The target is a eukaryotic carbohydrate kinase FGGY N-terminal domain-containing protein.

Target sequence: MVGRSSLPDGALFLGLDSSTQSVKATVLSNELIIVASETVNFDSELPHYKTEGGVYRDPTDDGRIYSPTIMWVEALELLLEKLKPKINFSKVVAVSGSGQQHGSVYWKKGGQAVLSSLDPGKSLASQLKDAFSTMDSPIWMDSSTTKQCREIENAVGGALELSKLTGSRAYERFTGPQIRKIYQTAPHIYENTERISLVSSFMASILAGCYASIDETDGAGMNLMDINKRTWSKAVLEVHPLSV

Starting nanobody, numbered sequentially rather than by an antibody scheme: QVQLVESGGGVVQPGRSLRLSCAASGSIFIEIIMGWYRQAPGKQRELVASIEVDTGPTNYADSVKGRFTISRDNSKNTMYLQMNSLKPEDTAVYYCYADVFEIDGFGDLERKKYWGQGTQVTVSS

A model of the two together, with the target as the first chain:
């Protein structure tokens, strides 16, 4: 007789939902009841980046749209600061990410080492500013690669078939053409890149202290880890701002 | 995981030609650069030729310019090296090489470099 594993008493689940304009956190109990919810809007709450709808539009490269990678790092830190009075972070046993965010994050060589060594006494932004091969994260709305995106979709039988082939994420059909453009126009960025993440997996990786990988999910289990095999980094959870 | 399989090596006389092939197979990936390296006995592995997948720009070592031509058939996922006017100094093991991004279960892309097992080319009288 096989019983189901029970979750620890008071277990919390953190869901991140990102878009071009904002990131939202929803915290669920082990009964799947919402116990906290917070949002960071990029334009209004991080106005020093001077984004419009969370993005920049390049006037010299028609159709190029991108976001500052470090803005997303700072937004995650602010989001955790907003959650701090509402939840006990030591009870968070799983993180999942989702959303309409259509951006990619380019981790430079050595980025995983930075993630695994985050110091809780320093801000996330100050520690991660040198972890990326570019700070100009391409956004899926970038129409400068639309022809290449359609060619890939047509080759695999459309957006639904691309999603099945790539494990449910249509965003890969835009990322490939963007990589080729970076290789051609900024080859030093390409050569210094070891991993490319979607925004949701990028944020989950920061909180985990390691790259999110297929080995930590069973396909449909991306949103929740097996609690008995949890490998979460406590250093990431301790880097949220502490009051002075 | 990607696998690269070379073919077309052999023994030829100086001045003759060979055509090498490299077939790529395996897991779903985004190929950015493919190419050929060679290693002569007692020497370090050196770049011979490379090609950008889909877009077509090529790069050649000075020692082979005008004699070797790299090409790719994207529909067959196969790369070729046409080697003309072969010289004894072209004798080496030739390795296929690919620089790719592999898709994982989260839609993240991990950069990987793959090598074939090599094919011997010998140019002698």
């Amino acid at each position: 007789m096989v019983g189901r594993s029970s979750l620890p008493d008071g277990a919390l689940f953190l869901g991140l939902d990102s878009s071009t304009q904002s990131v939202k956190a929803t915290v669920l109990s082990n009964e799947l009841i919402i116990v906290a919810s917070e949002t960071v809007n990029f334009d209004s709450e991080l106005p020093h980046y001077k984004t419009e709808g969370g993005v920049y539009r390049d006037p010299t490269d028609d159709g190029r749209i991108y976001s500052p990678t470090i803005m997303w790092v700072e937004a995650l830190e602010l989001l955790l600061e907003k959650l701090k009075p509402k939840i006990n972070f030591s009870k968070v046993v799983a993180v999942s990410g989702s959303g309409q965010q259509h951006g990619s994050v380019y981790w430079k060589k050595g980025g995983q080492a930075v993630l695994s060594s985050l110091d809780p006494g320093k801000s996330l932004a100050s520690q991660l500013k040198d972890a990326f091969s570019t700070m100009d994260s391409p956004i899926w709305m970038d129409s400068s690669t639309t022809k290449q995106c359609r060619e890939i979709e047509n080759a695999v039988g459309g957006a639904l078939e691309l999603s099945k082939l790539t494990g449910s994420r249509a965003y890969e059909r835009f990322t490939g053409p963007q990589i080729r453009k970076i290789y051609q126009t900024a080859p030093h960025i390409y050569e210094n890149t070891e991993r490319i993440s979607l925004v949701s997996s990028f944020m989950a990786s920061i909180l985990a202290g390691c790259y999110a990988s297929i080995d930590e999910t069973d396909g449909a289990g991306m949103n929740l880890m097996d609690i008995n095999k949890r490998t979460w980094s406590k250093a990431v959870l301790e880097v949220h701002p502490l009051s002075v | 995981q990607v696998q690269l399989v070379e073919s077309g090596g052999g023994v030829v006389q100086p001045g003759r030609s060979l055509r090498l092939s490299c077939a790529a197979s395996g897991s779903i990936f985004i190929e950015i650069i493919m190419g050929w390296y060679r290693q002569a006995p007692g020497k370090q592995r050196e770049l011979v030729a490379s090609i950008e997948v889909d877009t077509g720009p090529t790069n050649y070592a000075d020692s082979v310019k005008g004699r070797f031509t790299i090409s790719r058939d994207n529909s067959k996922n196969t790369m070729y090296l046409q080697m003309n006017s072969l010289k004894p100094e072209d004798t080496a093991v030739y390795y296929c090489y690919a620089d790719v991004f592999e898709i994982d279960g989260f839609g993240d892309l991990e950069r990987k470099k793959y090598w074939g097992q090599g094919t011997q080319v010998t140019v002698s009288s």

No binding measurements enter this account, and every structure and outcome in it was computed.

The first trial put tryptophan in place of both Phe101 and Phe106 in the binder's CDR3. Phe101 had rested against the target's Ile179, Tyr190, Thr193 and Ile196, and Phe106 against its Ala212 and Ser213. The predicted interaction gained strength over the starting design, and the variant became the working design. Trp101 kept the old contacts, reached the target's Glu194 and Arg195 and hydrogen-bonded to its Tyr190, while Trp106 spread to target residues including Ser201, Ile214 and Met225. The larger rings probably covered more surface, although neither edit was tested alone.

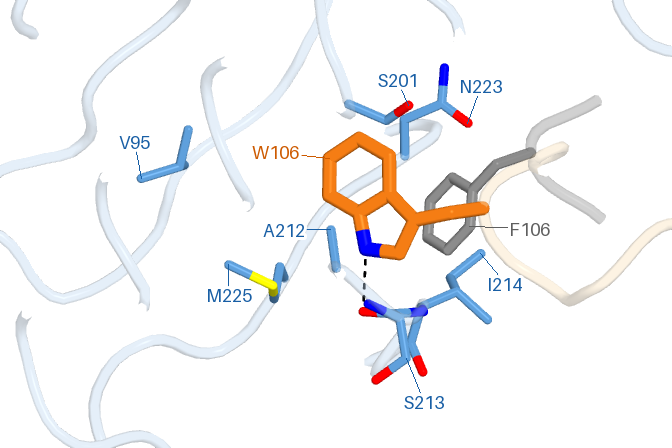
Tryptophan (orange) in place of Phe106 (gray), with target residues including Ala212, Ser213 and Met225 in blue. Each close-up shows one of several predicted models, with close polar atoms joined by dashes; some don't hold up in repeat predictions, and the text doesn't count them.

The next trial introduced methionine in place of Ile33, a CDR1 residue lying against the target's Tyr183, and asparagine in place of Asp99, a CDR3 residue hydrogen-bonded to the target's Tyr190. Were the binder to take on both, the expected result would be a loss of binding. Met33 only grazed Tyr183, and Asn99 made no lasting contact. Removing a negative charge near the target's Glu191 evidently did not repay the lost contacts.

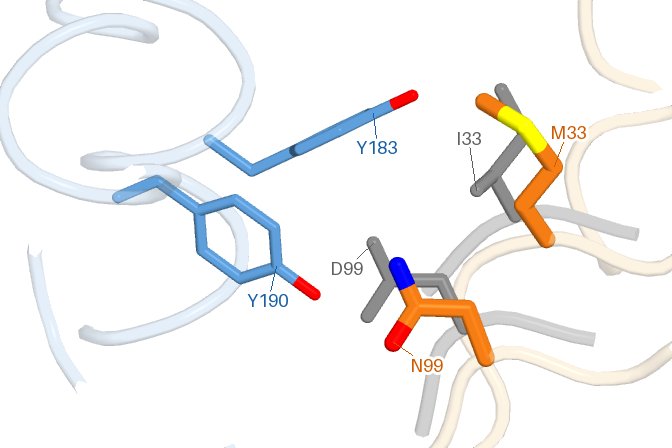
Asparagine in place of Asp99 and methionine in place of Ile33, with target Tyr183 and Tyr190.

Glutamate in place of Asp99 was then paired with tyrosine in place of Leu109, a CDR3 residue that touched the target's Tyr171 and Ile196. The prediction placed this variant below the working design. Glu99 kept the charge but lost the target's Tyr190, suggesting that length mattered. Tyr109 lay against the target's Tyr171, Thr175 and Ile179, but several CDR1 contacts disappeared, perhaps displaced by the bulkier ring.

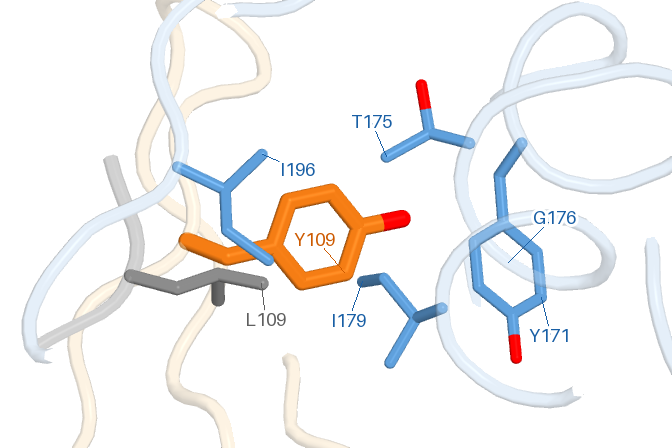
Tyrosine in place of Leu109, with target Tyr171, Thr175, Ile179 and Ile196.

Another trial placed asparagine at both Asp99, the partner of the target's Tyr190, and Gly105, which only brushed the target's Ile214. Versus the working design, the variant was predicted to be the weaker binder. This time Asn99 retained the hydrogen bond, while Asn105 found no stable partner. That bond alone therefore seemed insufficient, and the cost could have come from either edit.

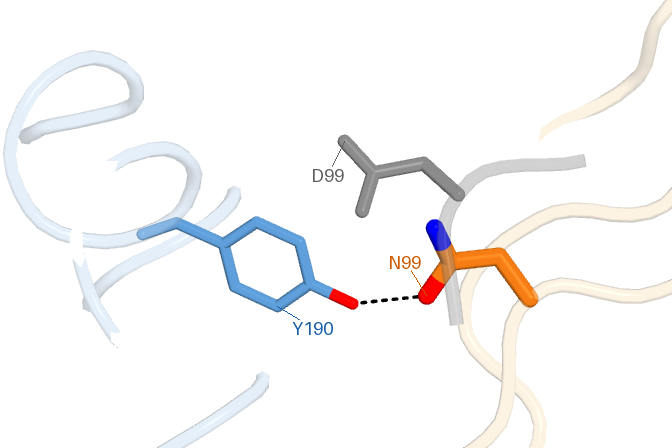
Asparagine in place of Asp99, with target Tyr190.

Methionine in place of Gly105, near the target's Ile214, came next, with lysine in place of Asp108. This CDR3 aspartate formed a salt bridge with the target's Arg195 and hydrogen bonds with its Ser197 and Ser201. The computed effect on binding was strongly unfavorable. The variant could not be positioned reliably, so its contacts were unknown, but a positive charge facing Arg195 was a plausible cause.

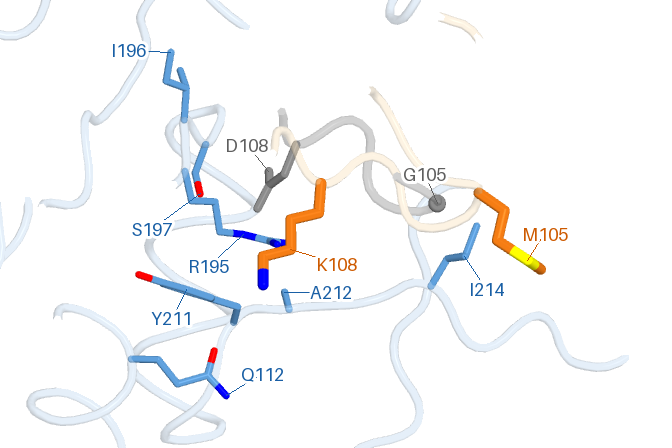
Lysine in place of Asp108 and methionine in place of Gly105, laid onto the earlier pose, with target Arg195, Ser197 and Ile214.

The following trial combined phenylalanine in place of Gly107, whose backbone hydrogen-bonded to the target's Tyr171, with methionine in place of Leu109, which touched the same tyrosine. The predicted affinity declined. Phe107 met the target's Tyr171 and Leu198 but lost the hydrogen bond, and Met109 turned to the target's Ile179. The binder shifted and its Trp106 lost some packing, suggesting that the loop had little room for a ring at 107.

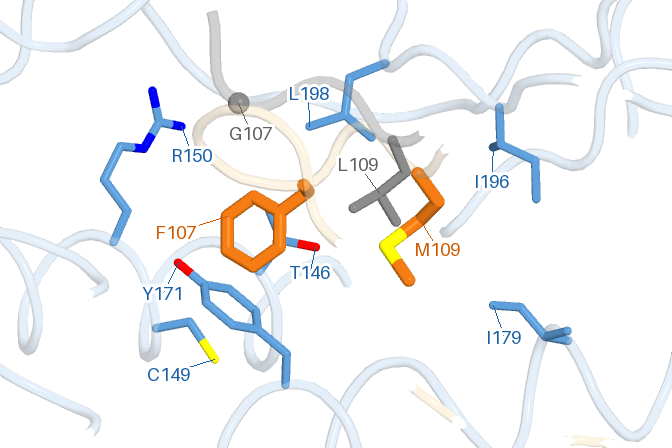
Methionine in place of Leu109 and phenylalanine in place of Gly107, with target Tyr171, Ile179 and Leu198.

Isoleucine in place of Asp99 and asparagine in place of Asp108 altered the binder's partners for the target's Tyr190 and Arg195, respectively. The modelled interaction lost much of its strength against the working design. Ile99 held no steady contact, and the binder moved. Asn108 still hydrogen-bonded to the target's Ser201 but could not form the salt bridge, which suggested that an amide was a poor substitute for the charge.

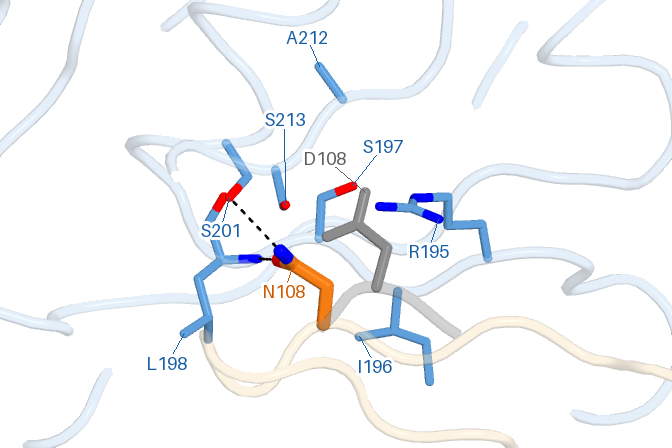
Asparagine in place of Asp108, with target Arg195, Ser197 and Ser201.

In CDR1, valine was tried in place of Ile30, which lay on the target's Gly176, and threonine in place of Ile32, which contacted its Ile179, Tyr183 and Tyr190. Adopting the pair would be expected to weaken binding. Val30 made only glancing contact and Thr32 none that persisted. Smaller or more polar side chains probably left this hydrophobic, helical face poorly covered.

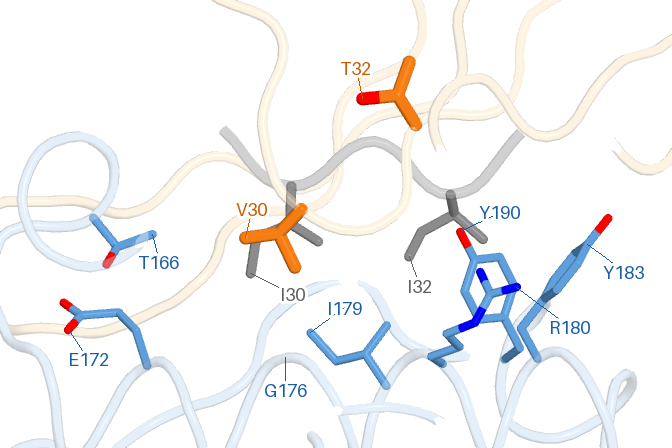
Valine in place of Ile30 and threonine in place of Ile32, with target Gly176, Ile179, Tyr183 and Tyr190.

Tryptophan in place of Gly107, the backbone partner of the target's Tyr171, was combined with glutamate in place of Asp108, the partner of its Arg195. The calculation put the variant far below the working design. Yet Glu108 preserved the salt bridge and both serine hydrogen bonds, and Trp107 gained contacts with the target's Gln101, Leu198 and Ile214. The Tyr171 bond and part of the binder's Trp106 packing were lost, so crowding was possible, but the contacts did not fully explain so large a decline.

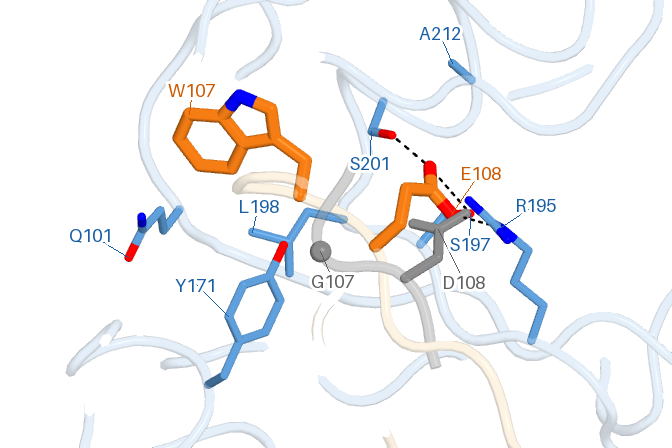
Glutamate in place of Asp108 and tryptophan in place of Gly107, with target Tyr171, Arg195 and Leu198.

Leucine in place of Ile30, over the target's Gly176, was then tested with isoleucine in place of Glu110, a CDR3 residue salt-bridged to the target's Arg195. The variant was predicted to be the stronger binder and became the working design. Leu30 settled against the target's Ile179, and the binder's Phe29 met the target's Glu172, while Ile110 scarcely touched the surface. Leucine's shape may have suited the helix better, and the lost bridge may have been dispensable because the binder's Asp104 and Asp108 also engaged Arg195.

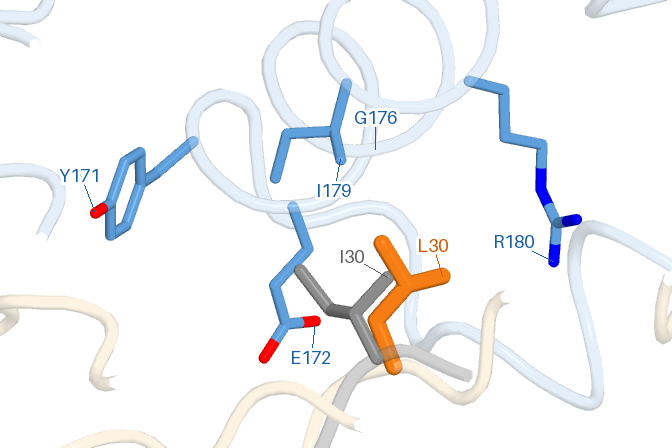
Leucine in place of Ile30, with target Gly176 and Ile179.

The next edits were alanine in place of Phe29, against the target's Glu172, and methionine in place of Glu31, whose backbone hydrogen-bonded to the target's Arg180. Their predicted effect on binding was unfavorable. Ala29 only skimmed the target's Leu162 and Leu165, and the binder's residues 31 and 53 both lost backbone bonds to Arg180. Removal of the aromatic ring was a plausible contributor.

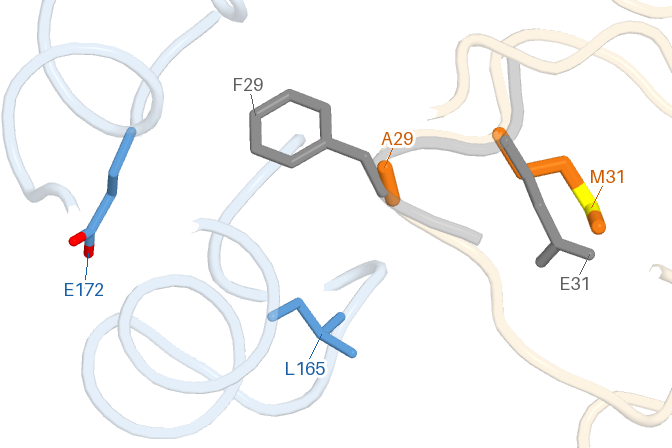
Alanine in place of Phe29 and methionine in place of Glu31, with target Leu165 and Glu172.

Alanine in place of Glu52, a CDR2 residue that touched the target's Tyr183 and hydrogen-bonded to its Gln184, accompanied isoleucine in place of Leu109, beside the target's Tyr171. The computed affinity fell sharply. Ala52 still touched Tyr183 but lost the hydrogen bond, and several binder contacts with the target's Arg180 vanished. Ile109 kept its predecessor's contacts, so the missing acid at 52 was a reasonable suspect, although isoleucine's branching could also have strained CDR3.

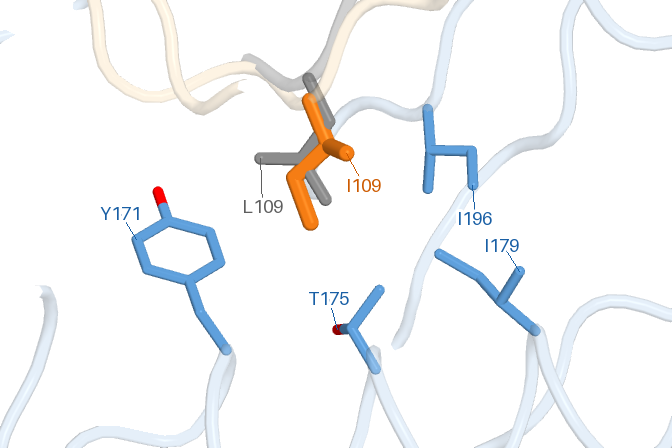
Isoleucine in place of Leu109, with target Tyr171, Thr175 and Ile196.

Serine in place of Asp108, the partner of the target's Arg195, was paired with tyrosine in place of Arg111. That CDR3 arginine formed a salt bridge with the target's Glu191 and hydrogen bonds to the backbone of its Tyr190, Glu191 and Thr193. The predicted interaction was far weaker than that of the working design. No trustworthy arrangement emerged, probably because two charged anchors had been removed at once.

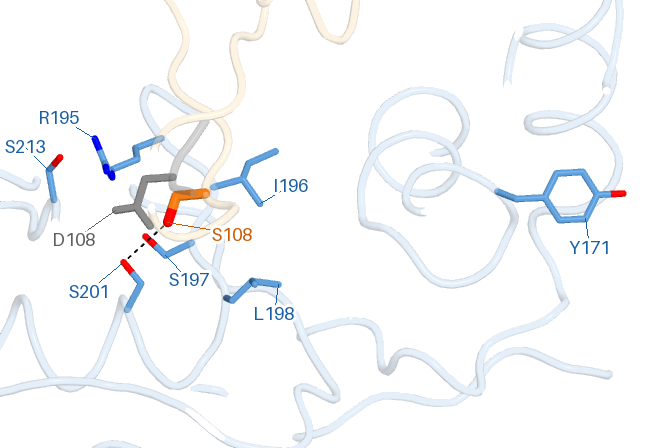
Serine in place of Asp108, with target Arg195, Ser197 and Ser201.

Methionine in place of Glu31, the backbone partner of the target's Arg180, was tried again, now with serine in place of Gly105, which grazed the target's Glu216. The expected result was essentially no change in binding, and the working design was retained. Both new side chains made only marginal contact. This tolerance suggested that alanine in place of Phe29 had been the costlier edit in the earlier pairing.

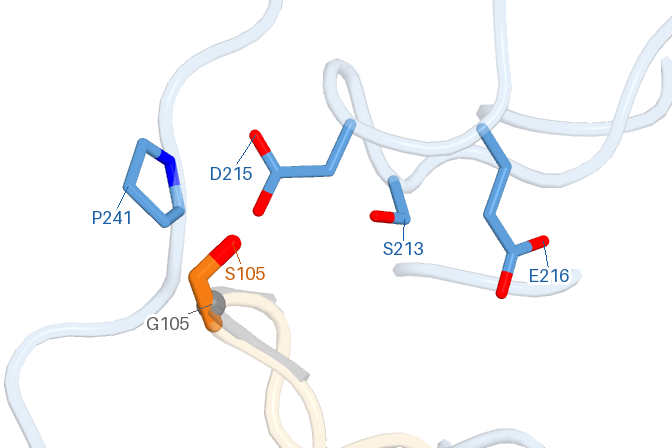
Serine in place of Gly105, with target Glu216 and Pro241.

Glutamine was next tried in place of Val53, whose CDR2 backbone bonded to the target's Arg180, and threonine in place of Asp104, which engaged the target's Arg195 and Ser213. The prediction ranked the variant far below the working design. Gln53 merely brushed the target's Ala155, and Thr104 gave up both the salt bridge and the serine bond. Weaker holds on both target arginines probably accounted for the decline.

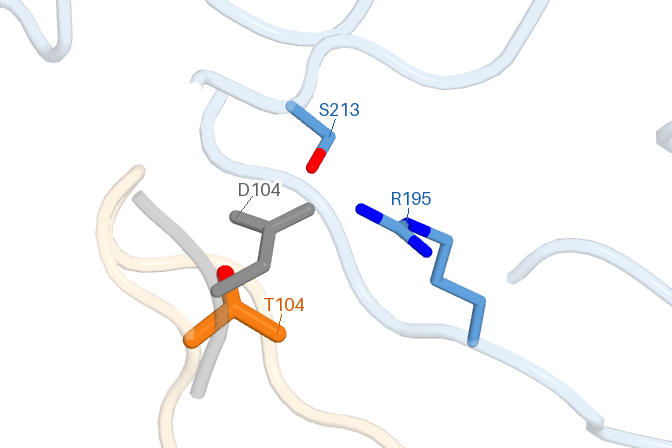
Threonine in place of Asp104, with target Arg195 and Ser213.

Aspartate in place of Glu52, which contacted the target's Tyr183 and Gln184, was combined with alanine in place of Asp54, which formed a salt bridge with its Arg180. Versus the working design, the variant was predicted to bind more strongly, and both edits were carried forward. Asp52 took over the bridge, Ala54 lay against the target's Glu151, and the binder's Phe29 moved onto the target's Thr166, Tyr171 and Gly176. The pair may have preserved charge pairing while sparing Glu151 an acidic neighbor.

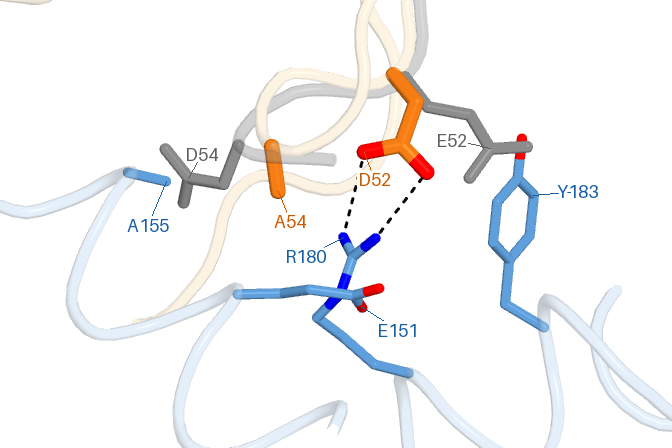
Alanine in place of Asp54 and aspartate in place of Glu52, with the old binder laid onto the new pose and target Glu151, Arg180 and Tyr183.

That variant, carrying Leu30, Asp52, Ala54, Trp101, Trp106 and Ile110, was the best overall. It was predicted to bind far better than the starting nanobody, through a confidently modelled interface.

Final sequence: QVQLVESGGGVVQPGRSLRLSCAASGSIFLEIIMGWYRQAPGKQRELVASIDVATGPTNYADSVKGRFTISRDNSKNTMYLQMNSLKPEDTAVYYCYADVWEIDGWGDLIRKKYWGQGTQVTVSS

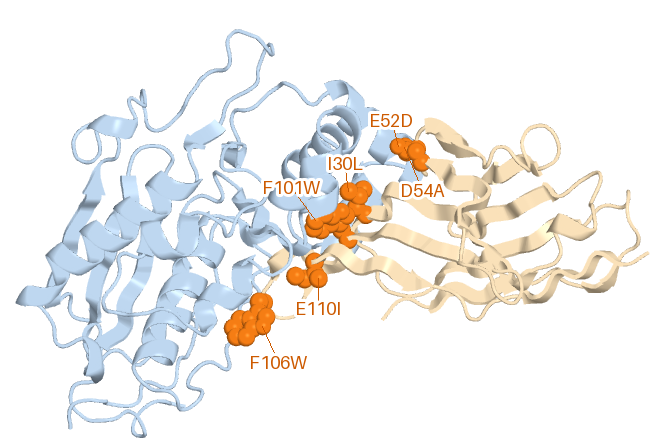
The final complex, with the target pale blue, the binder pale orange and the changed side chains as orange spheres.

The predictions favored a binder that covered the target's helical face from Tyr171 to Tyr190 with sizeable hydrophobic side chains: Phe29, Leu30, Ile32, Trp101 and Leu109. Trp106 arrived with an improvement but had no clear contacts in the final model, so its role was less certain. Along the target's strand, the predictions favored the binder's Asp104 and Asp108 against Arg195, with the backbones of its residues 109 and 111 bonded to the target's Ile196 and Glu194. They also favored the binder's Arg111 opposite Glu191, its Asp99 beside Tyr190 and its Asp52 facing Arg180, with a small neutral residue at 54.

The binder changes to avoid were any of the tested replacements of Asp99, Asp108 or Leu109, rings in place of Gly107, smaller side chains at 29, 30 and 32, and removal of the charges at 52, 104 or 111. Because every edit was tested with a partner, these preferences remained inferences, best supported where several substitutions agreed.